Engineer: The target is a DUF2922 domain-containing protein, with this sequence: MPTTKTLRLTFVTSDNKKASINVPEAAGDLEEVQVRDAMDKIANANVFERKGVDLYTKAQSAQYIERTTTSVFNDSKSM

The starting binder is a nanobody: EVQLVESGGGLVQAGGSLRLSCVASGITLEFSNLAWYRQPPGNERDWVATILGTAPGYADSVKGRFTVSRDNAKNTLYLQMNSLEPEDTATYYCWDGFYEIWGQGTLVTVSS

Predicted starting complex, target first:
Amino acid sequence: MPTTKTLRLTFVTSDNKKASINVPEAAGDLEEVQVRDAMDKIANANVFERKGVDLYTKAQSAQYIERTTTSVFNDSKSM
Amino acid sequence: EVQLVESGGGLVQAGGSLRLSCVASGITLEFSNLAWYRQPPGNERDWVATILGTAPGYADSVKGRFTVSRDNAKNTLYLQMNSLEPEDTATYYCWDGFYEIWGQGTLVTVSS
Repeated sequence: MPTTKTLRLTFVTSDNKKASINVPEAAGDLEEVQVRDAMDKIANANVFERKGVDLYTKAQSAQYIERTTTSVFNDSKSM
Repeated sequence: EVQLVESGGGLVQAGGSLRLSCVASGITLEFSNLAWYRQPPGNERDWVATILGTAPGYADSVKGRFTVSRDNAKNTLYLQMNSLEPEDTATYYCWDGFYEIWGQGTLVTVSS
């Protein structure tokens, strides 16, 4: 059965709201220290903005999100 | 404008190797959330590998055989594919998670 897993990184914006990045990582292999380091580098670079708001100013949280899809039928397969 | 362009696909025999490239323009890959996906013929697009900062992640089916890397000077994402199997036959796409854009894809065919 297909299961999708995404690592969601949540940052504080320059206007003190939340912005998230979704990272496809279905194996769940990334450790806390690796995730924190990556988020800190993104925040320190401070190169992503939208409508005058810096999106990724400070790391706030990270979580894996899983979604499982169970097919009941699928007539579109032709293999 | 923001674009991702894959290259390096082709026909290869089982056990062989290929290196795919994804060159970005209009964005800086160094700080981006990047991934490789593949779409086997007649199937859905599947996640293959991710690189977040310097931390790679791999699907179980490719772990130990594929290596994702980034060359910041060339603004290029790579996928080194070794020990290729016929089941690796697919169109491979690179993806940028900040801009949520895809490349056009590059076809890899692995013959037995």

What is the site like?

Analyst: It spans a helix carrying target Ala38 and Ile42, a strand carrying Ile21 and Val23, and loops that include Phe48 and Arg50. Numbering is sequential along each chain and follows no antibody scheme. Every structure and outcome here is predicted, with no measurements behind it.

Engineer: Rank the binder mutant Phe31Ile + Thr50Val + Tyr58Asn against the start. Which binds more strongly?

Analyst: The start is predicted to be stronger. The mutant removes aromatic rings from CDR1 and CDR2, and the hydroxyl at position 50. Neither design has a reliable placement on the target, so contacts cannot explain the difference.

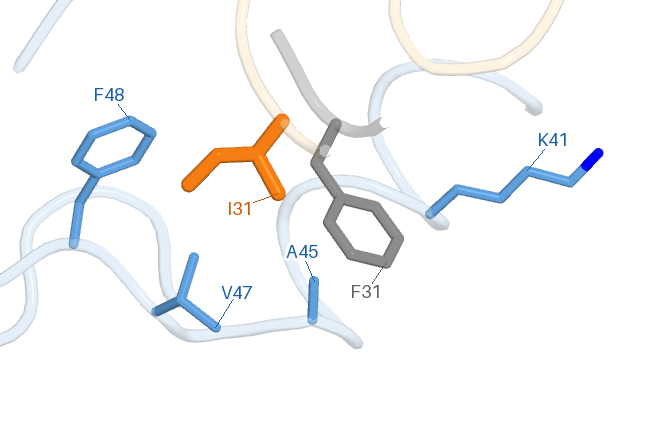
Phe31Ile, with the old side chain gray, the new one orange, and target Lys41, Ala45, Val47 and Phe48 blue. In every panel, a dashed line is a polar contact in that particular model; only those that persist from model to model count as bonds in the text.

Engineer: Is binding preserved, improved or reduced following Asn33Ser + Leu52Ile + Tyr58Phe?

Analyst: Preserved, by prediction, and the start stays. These are mild changes: a smaller polar residue in CDR1, and a shifted branch and a lost hydroxyl in CDR2. How the binder sits remains unclear.

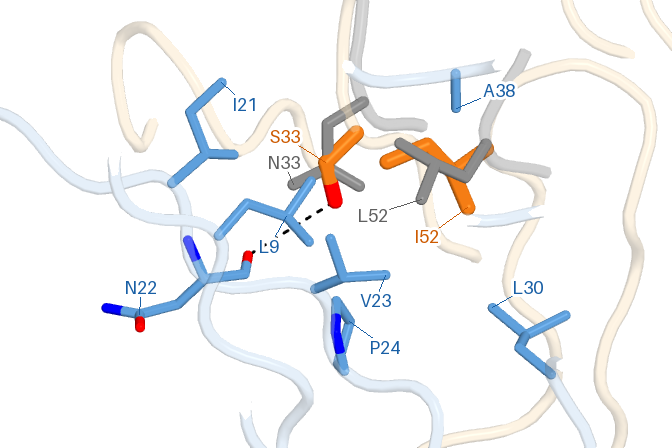
Leu52Ile + Asn33Ser, with target residues including Ile21, Asn22 and Val23.

Engineer: Does binding get worse or better with Thr50Gln + Leu52Phe?

Analyst: Worse, the prediction suggests. Both CDR2 side chains grow, one into a longer amide and one into a ring, but without a dependable pose I cannot say whether crowding is responsible.

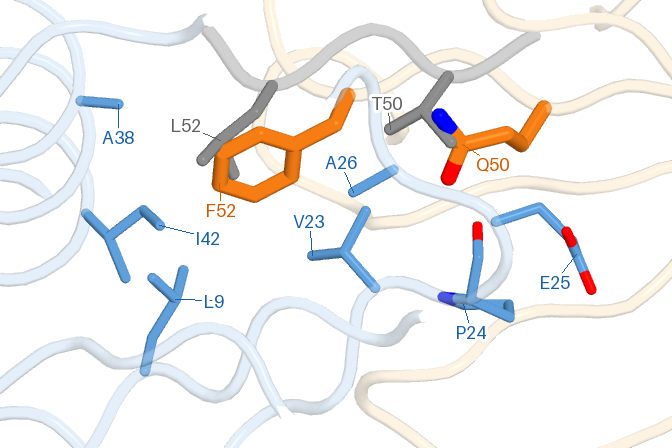
Leu52Phe + Thr50Gln, with target residues including Leu9, Val23 and Pro24.

Engineer: Following Phe31Gly + Ala35Gly + Thr50Arg, how does the binder compare with the start?

Analyst: It is predicted to bind worse. Two glycines may loosen CDR1, while CDR2 takes on a long, charged side chain. That is general chemistry only, as the docking is uncertain.

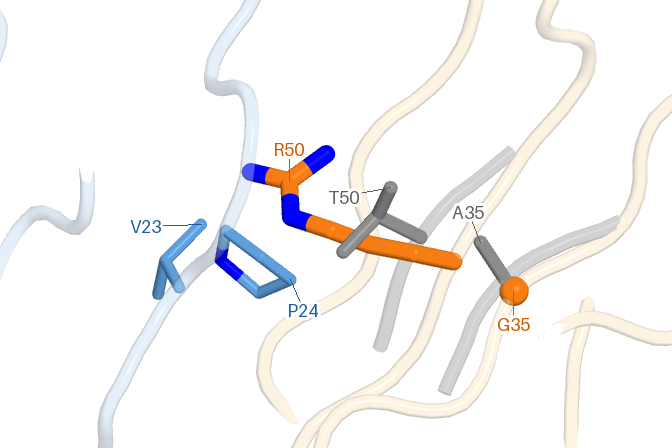
Thr50Arg + Ala35Gly with target Val23 and Pro24, the old binder overlaid on the new pose.

Engineer: Does Thr50Val + Leu52Trp + Tyr99Leu reduce the binder's hold?

Analyst: Yes, the predicted hold is reduced. CDR2 becomes bulkier and more hydrophobic, and CDR3 loses an aromatic ring. No trustworthy contacts emerge to show which matters.

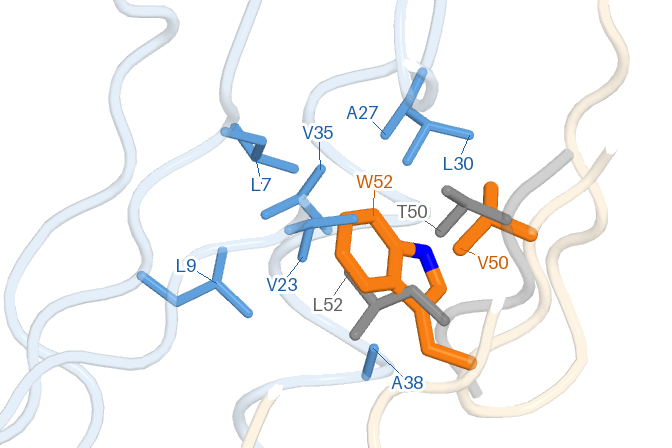
Leu52Trp + Thr50Val, with target residues including Leu7, Leu9 and Val23.

Engineer: If Phe31Arg + Leu52Ala + Phe98Ile went in, would the complex be more or less stable?

Analyst: Less stable, as modelled. Each CDR gives up some hydrophobic surface, which may leave less to bury, though the binding geometry is unresolved.

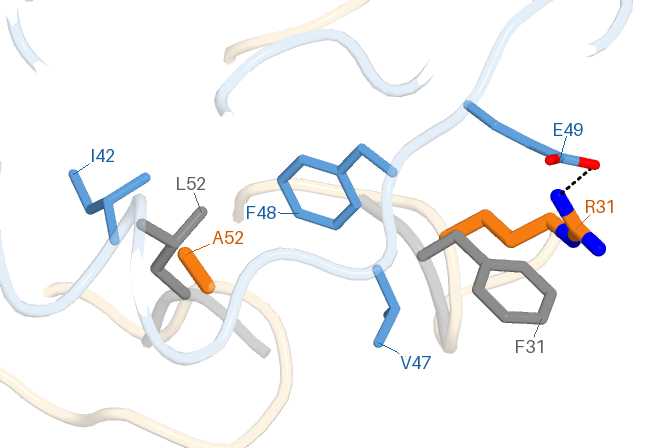
Leu52Ala + Phe31Arg with target Ile42, Val47, Phe48 and Glu49, the old binder overlaid on the new pose.

Engineer: Which binds more strongly, Ala55Trp + Pro56Tyr or the start?

Analyst: The start, according to the prediction. Two large aromatics replace small neighbours in CDR2 without settling the binder into a clear position, so the cause stays open.

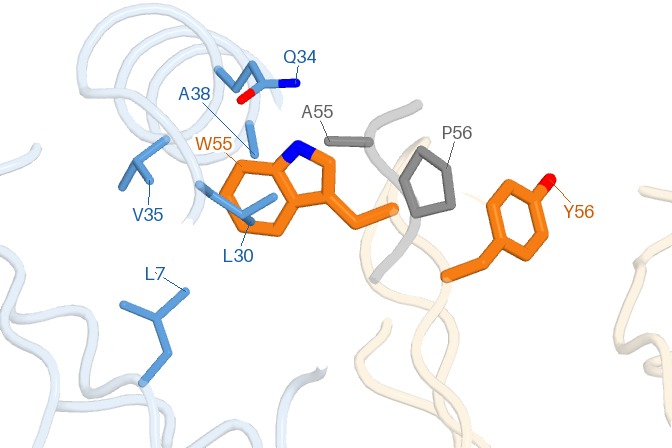
Ala55Trp + Pro56Tyr, with target residues including Leu30, Gln34 and Val35.

Engineer: Does Leu52Tyr + Pro56Asn + Phe98Tyr preserve, improve or reduce binding?

Analyst: It reduces predicted binding. All three edits put polar groups at nonpolar positions in CDR2 and CDR3. Such groups are costly to bury unpaired, but the pose is too doubtful to confirm that here.

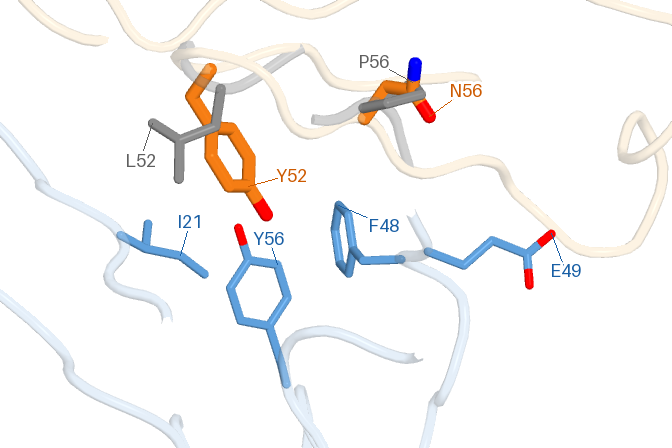
Leu52Tyr + Pro56Asn with target Ile21, Phe48, Glu49 and Tyr56, the old binder overlaid on the new pose.

Engineer: Is binding worse or better with Asn33Met + Leu52Arg + Tyr99Leu?

Analyst: It is expected to be worse, so the start is still the best design so far. CDR1 loses an amide, CDR2 gains a charge and CDR3 loses a ring, with no credible interface to interpret.

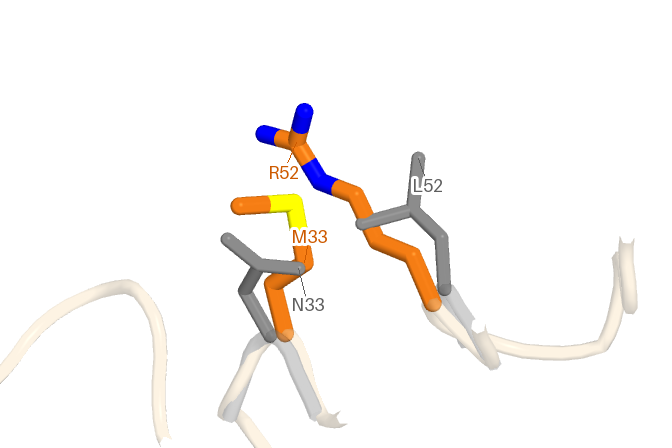
Leu52Arg + Asn33Met, the old binder overlaid on the new pose, with no target residue in drawing range.

Engineer: How does Phe31Tyr + Pro56Ile compare with the start?

Analyst: It is predicted to bind far better and becomes the best design so far. There is now a well-defined pose. In CDR1, Tyr31 rests against target Lys41, Ile42 and Ala45 on the helix, and Val47 and Phe48 in the following loop. A ring suits that largely nonpolar patch, though no hydrogen bond appears for the added hydroxyl. In CDR2, Ile56 only grazes target Leu30, but removing proline may free the backbone. Neither edit can take the credit alone.

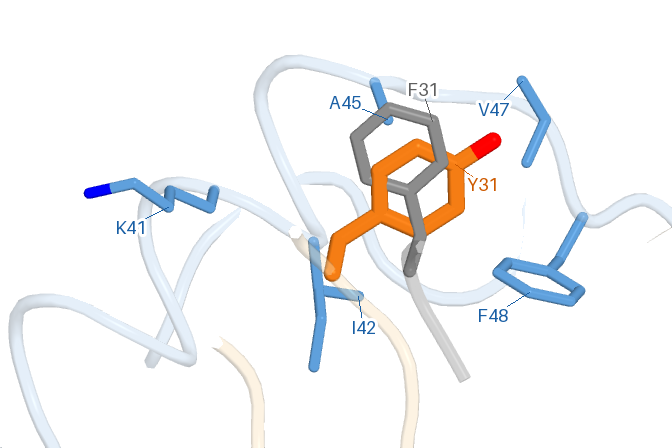
Phe31Tyr, with target Lys41, Ile42, Ala45, Val47 and Phe48.

Engineer: With both carried forward, does Leu52Met + Tyr99Phe weaken the hold?

Analyst: Yes, the predicted hold is far weaker. Before the edits, binder Leu52 nestles against target Leu9, Val23 and Ala38, and binder Tyr99 meets target Phe48. Afterwards there is no reliable pose. Flexible methionine may fit less well than branched leucine, or the tyrosine hydroxyl may matter.

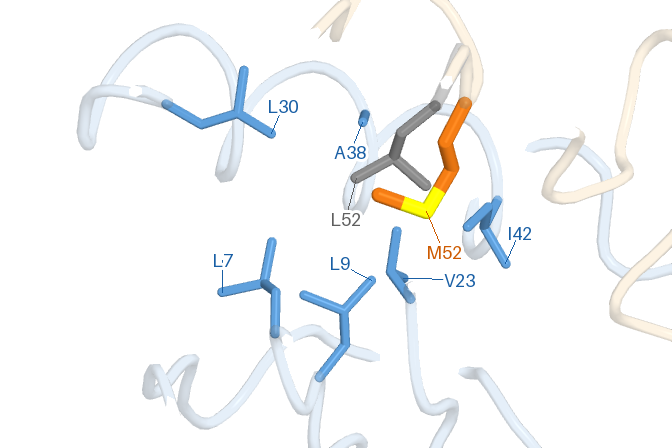
Leu52Met, with target residues including Leu9, Val23 and Ala38.

Engineer: Would Leu52Val + Phe98Tyr make the complex more or less stable?

Analyst: Far less stable in the prediction, and the placement becomes uncertain. Binder Phe98 in CDR3 lies against target Ile21, Ile42, Phe48 and Tyr56, a hydrophobic setting where an added hydroxyl might lack a partner. Valine also shortens the reach of position 52. Either change could be responsible.

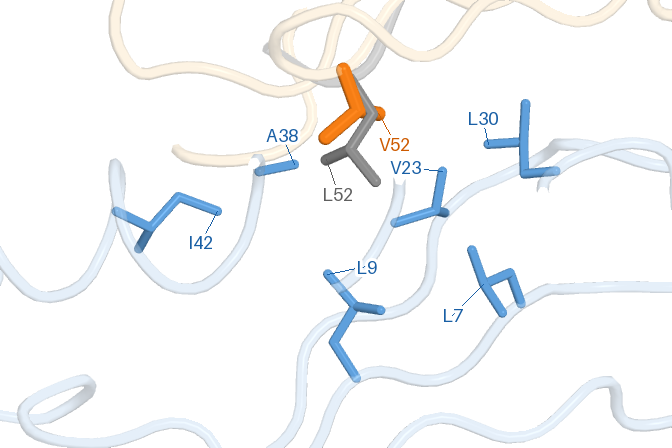
Leu52Val overlaid on the earlier design's pose, with target residues including Leu9, Val23 and Ala38.

Engineer: Rank Glu30Asp + Asn33Met + Leu52Ile against the best design so far.

Analyst: The best design so far is predicted to bind far more strongly. Its CDR1 residues Glu30 and Asn33 respectively lean on target Lys41 and hydrogen-bond to the backbone of target Asn22. Aspartate is shorter, methionine cannot make that bond, and isoleucine reshapes position 52. These are only possible causes, since the mutant has no settled pose.

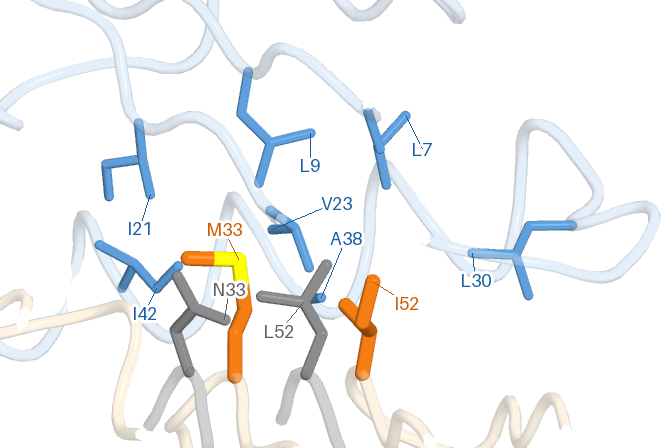
Leu52Ile + Asn33Met, with target residues including Leu9, Ile21 and Val23.

Engineer: Is binding preserved, improved or reduced following Gly53Val + Ala55Leu + Phe98Trp?

Analyst: Predicted binding is improved, and all three edits are kept. In CDR2, Gly53 has no consistent contact, whereas valine reaches target Lys41 and Ile42. Binder Leu55 keeps alanine's contacts with target Leu30 and Gln34 and adds Val35 and Ala38. In CDR3, Trp98 retains target Phe48 and Tyr56, trading Ile21 and Ile42 for the target's Arg50 and Leu55.

Nearby, binder Leu52 shifts from target Leu9 and Val23 to Ile42, binder Asn33 gains target Ile21, and binder Tyr31 loses target Lys41. Fuller coverage of the helix and loop plausibly explains the gain, which belongs to the three edits together.

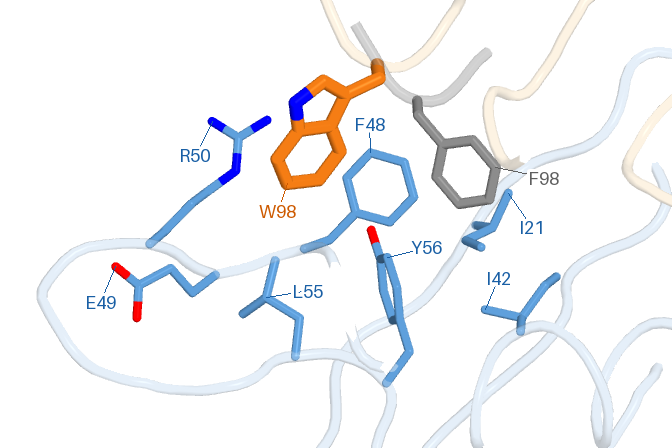
Phe98Trp, with target residues including Phe48, Arg50, Leu55 and Tyr56.

Engineer: Does binding get worse or better with Tyr31Asn + Thr50Tyr + Trp98Asn?

Analyst: Worse, by prediction. Binder Asn31 merely brushes target Ala45, Val47 and Phe48, which tyrosine covers. Binder Asn98 keeps only target Phe48, losing Arg50, Leu55 and Tyr56. Binder Tyr50 retains target Val23 and adds Ala26, but gives up threonine's hydrogen bond to the Pro24 backbone. Binder Thr54 also loses its hydrogen bond to target Asp37. Small amides probably cannot replace the two broad rings, although position 50 may contribute.

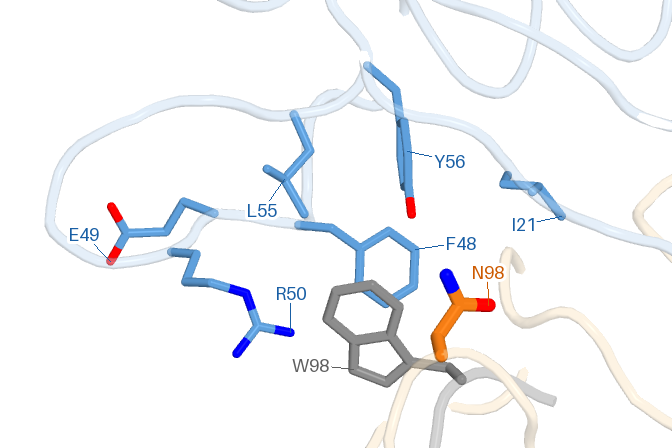
Trp98Asn, with target residues including Phe48, Arg50, Leu55 and Tyr56.

Engineer: Following Ser32Asn + Asn33Glu + Leu52Val, how does the binder compare with the best design so far?

Analyst: It is predicted to bind better and takes its place. In CDR1, Asn32 sits against target Phe48, which serine only skims. Binder Glu33 stays on target Ile21 but loses the hydrogen bond to the Asn22 backbone. Binder Val52 meets target Ile21 and Val23 on the strand, where leucine meets Ile42 on the helix.

Binder Tyr31 regains target Lys41, binder Val53 adds target Ala38, and binder Thr50 swaps its hydrogen bond to target Pro24 for packing. Better packing seems to outweigh the lost bonds. Leu52Val also appears in an earlier, much poorer mutant, so its effect may depend on its neighbours, or Phe98Tyr may account for that loss.

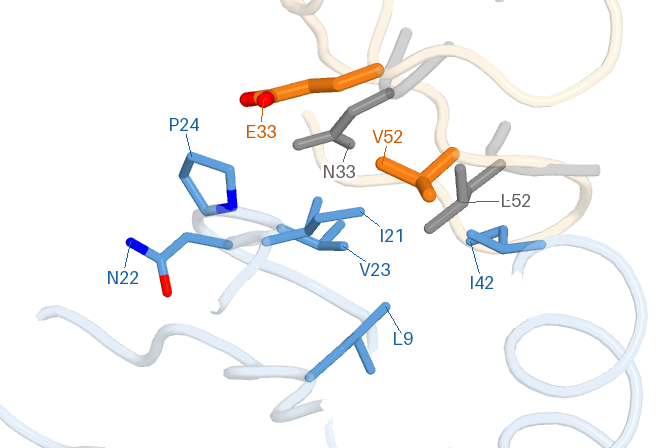
Leu52Val + Asn33Glu, with target residues including Ile21, Asn22, Val23 and Ile42.

Engineer: Does Thr50Gly + Gly57Glu reduce the hold of that design?

Analyst: Yes, the predicted hold drops sharply. In CDR2, glycine loses threonine's contacts with target Val23 and Pro24, and binder Val52 comes away from target Ile21 and Val23. Binder Glu57 goes well beyond glycine's light touch, meeting target Val23, Ala26 and Leu30 and hydrogen-bonding to Tyr64 and the Ala27 backbone. However, it also lies near the target's negatively charged Asp29. Lost strand packing, charge repulsion or both may outweigh the new contacts.

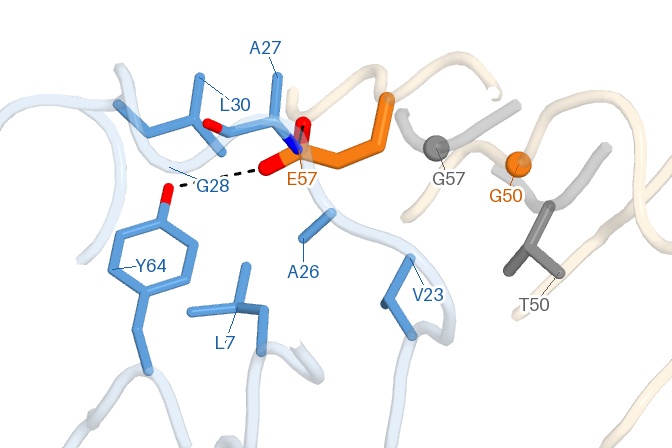
Gly57Glu + Thr50Gly, with target residues including Val23, Ala26, Ala27, Leu30 and Tyr64.

Engineer: If Tyr31Arg + Gly97Phe + Tyr99Trp went in, would the complex be more or less stable?

Analyst: Far less stable, as modelled, with no dependable pose. Arginine removes the ring lying on target Lys41, Ala45 and Phe48, and could repel that lysine. In CDR3, Gly97 and Tyr99 make only glancing contact with target Arg50, and larger residues might distort the loop. These effects cannot be separated.

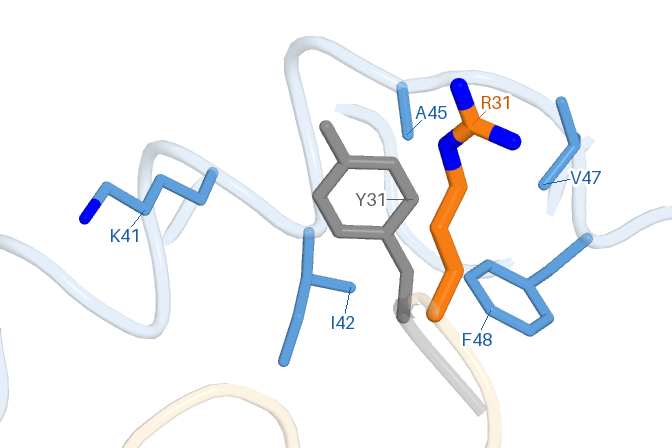
Tyr31Arg, with target Lys41, Ile42, Ala45, Val47 and Phe48.

Engineer: Which design is best overall?

Analyst: The one carrying Phe31Tyr + Ser32Asn + Asn33Glu + Leu52Val + Gly53Val + Ala55Leu + Pro56Ile + Phe98Trp. It is predicted to bind far better than the start, with a confidently modelled interface. Its sequence is: EVQLVESGGGLVQAGGSLRLSCVASGITLEYNELAWYRQPPGNERDWVATIVVTLIGYADSVKGRFTVSRDNAKNTLYLQMNSLEPEDTATYYCWDGWYEIWGQGTLVTVSS

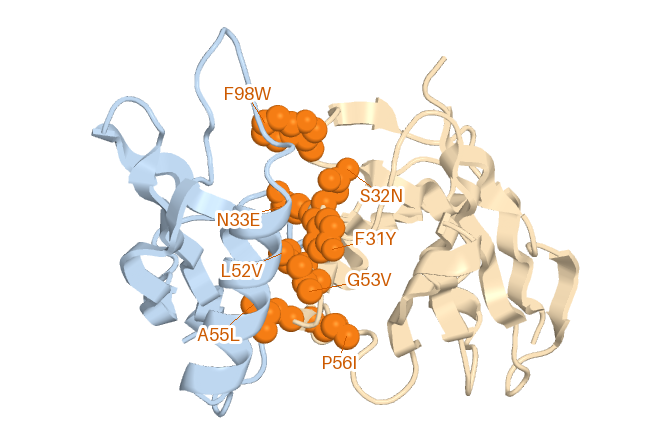
The whole final complex, with the target pale blue, the binder pale orange and side chains that differ from the start as orange spheres.

Engineer: What does this target want from a binder?

Analyst: The predictions favor broad, mostly nonpolar packing, with two aromatics around target Phe48. Binder Tyr31 spans from there to the helix, with Asn32 alongside. Binder Trp98 covers the target loop and makes a backbone hydrogen bond with target Arg50, which also forms a salt bridge with binder Glu100.

In CDR2 they favor compact, branched Thr50 and Val52 against the target strand, and aliphatic Val53 and Leu55 against the helix around target Ala38. Binder Glu33 and framework Trp47 extend the coverage to either end of that strand.

They disfavor mutants that replace the rings at binder positions 31 and 98 with small or charged residues, strip or enlarge position 50, or put an acid at 57 near target Asp29. Every edit comes in a group, so these preferences are firmer for the combinations than for any single residue.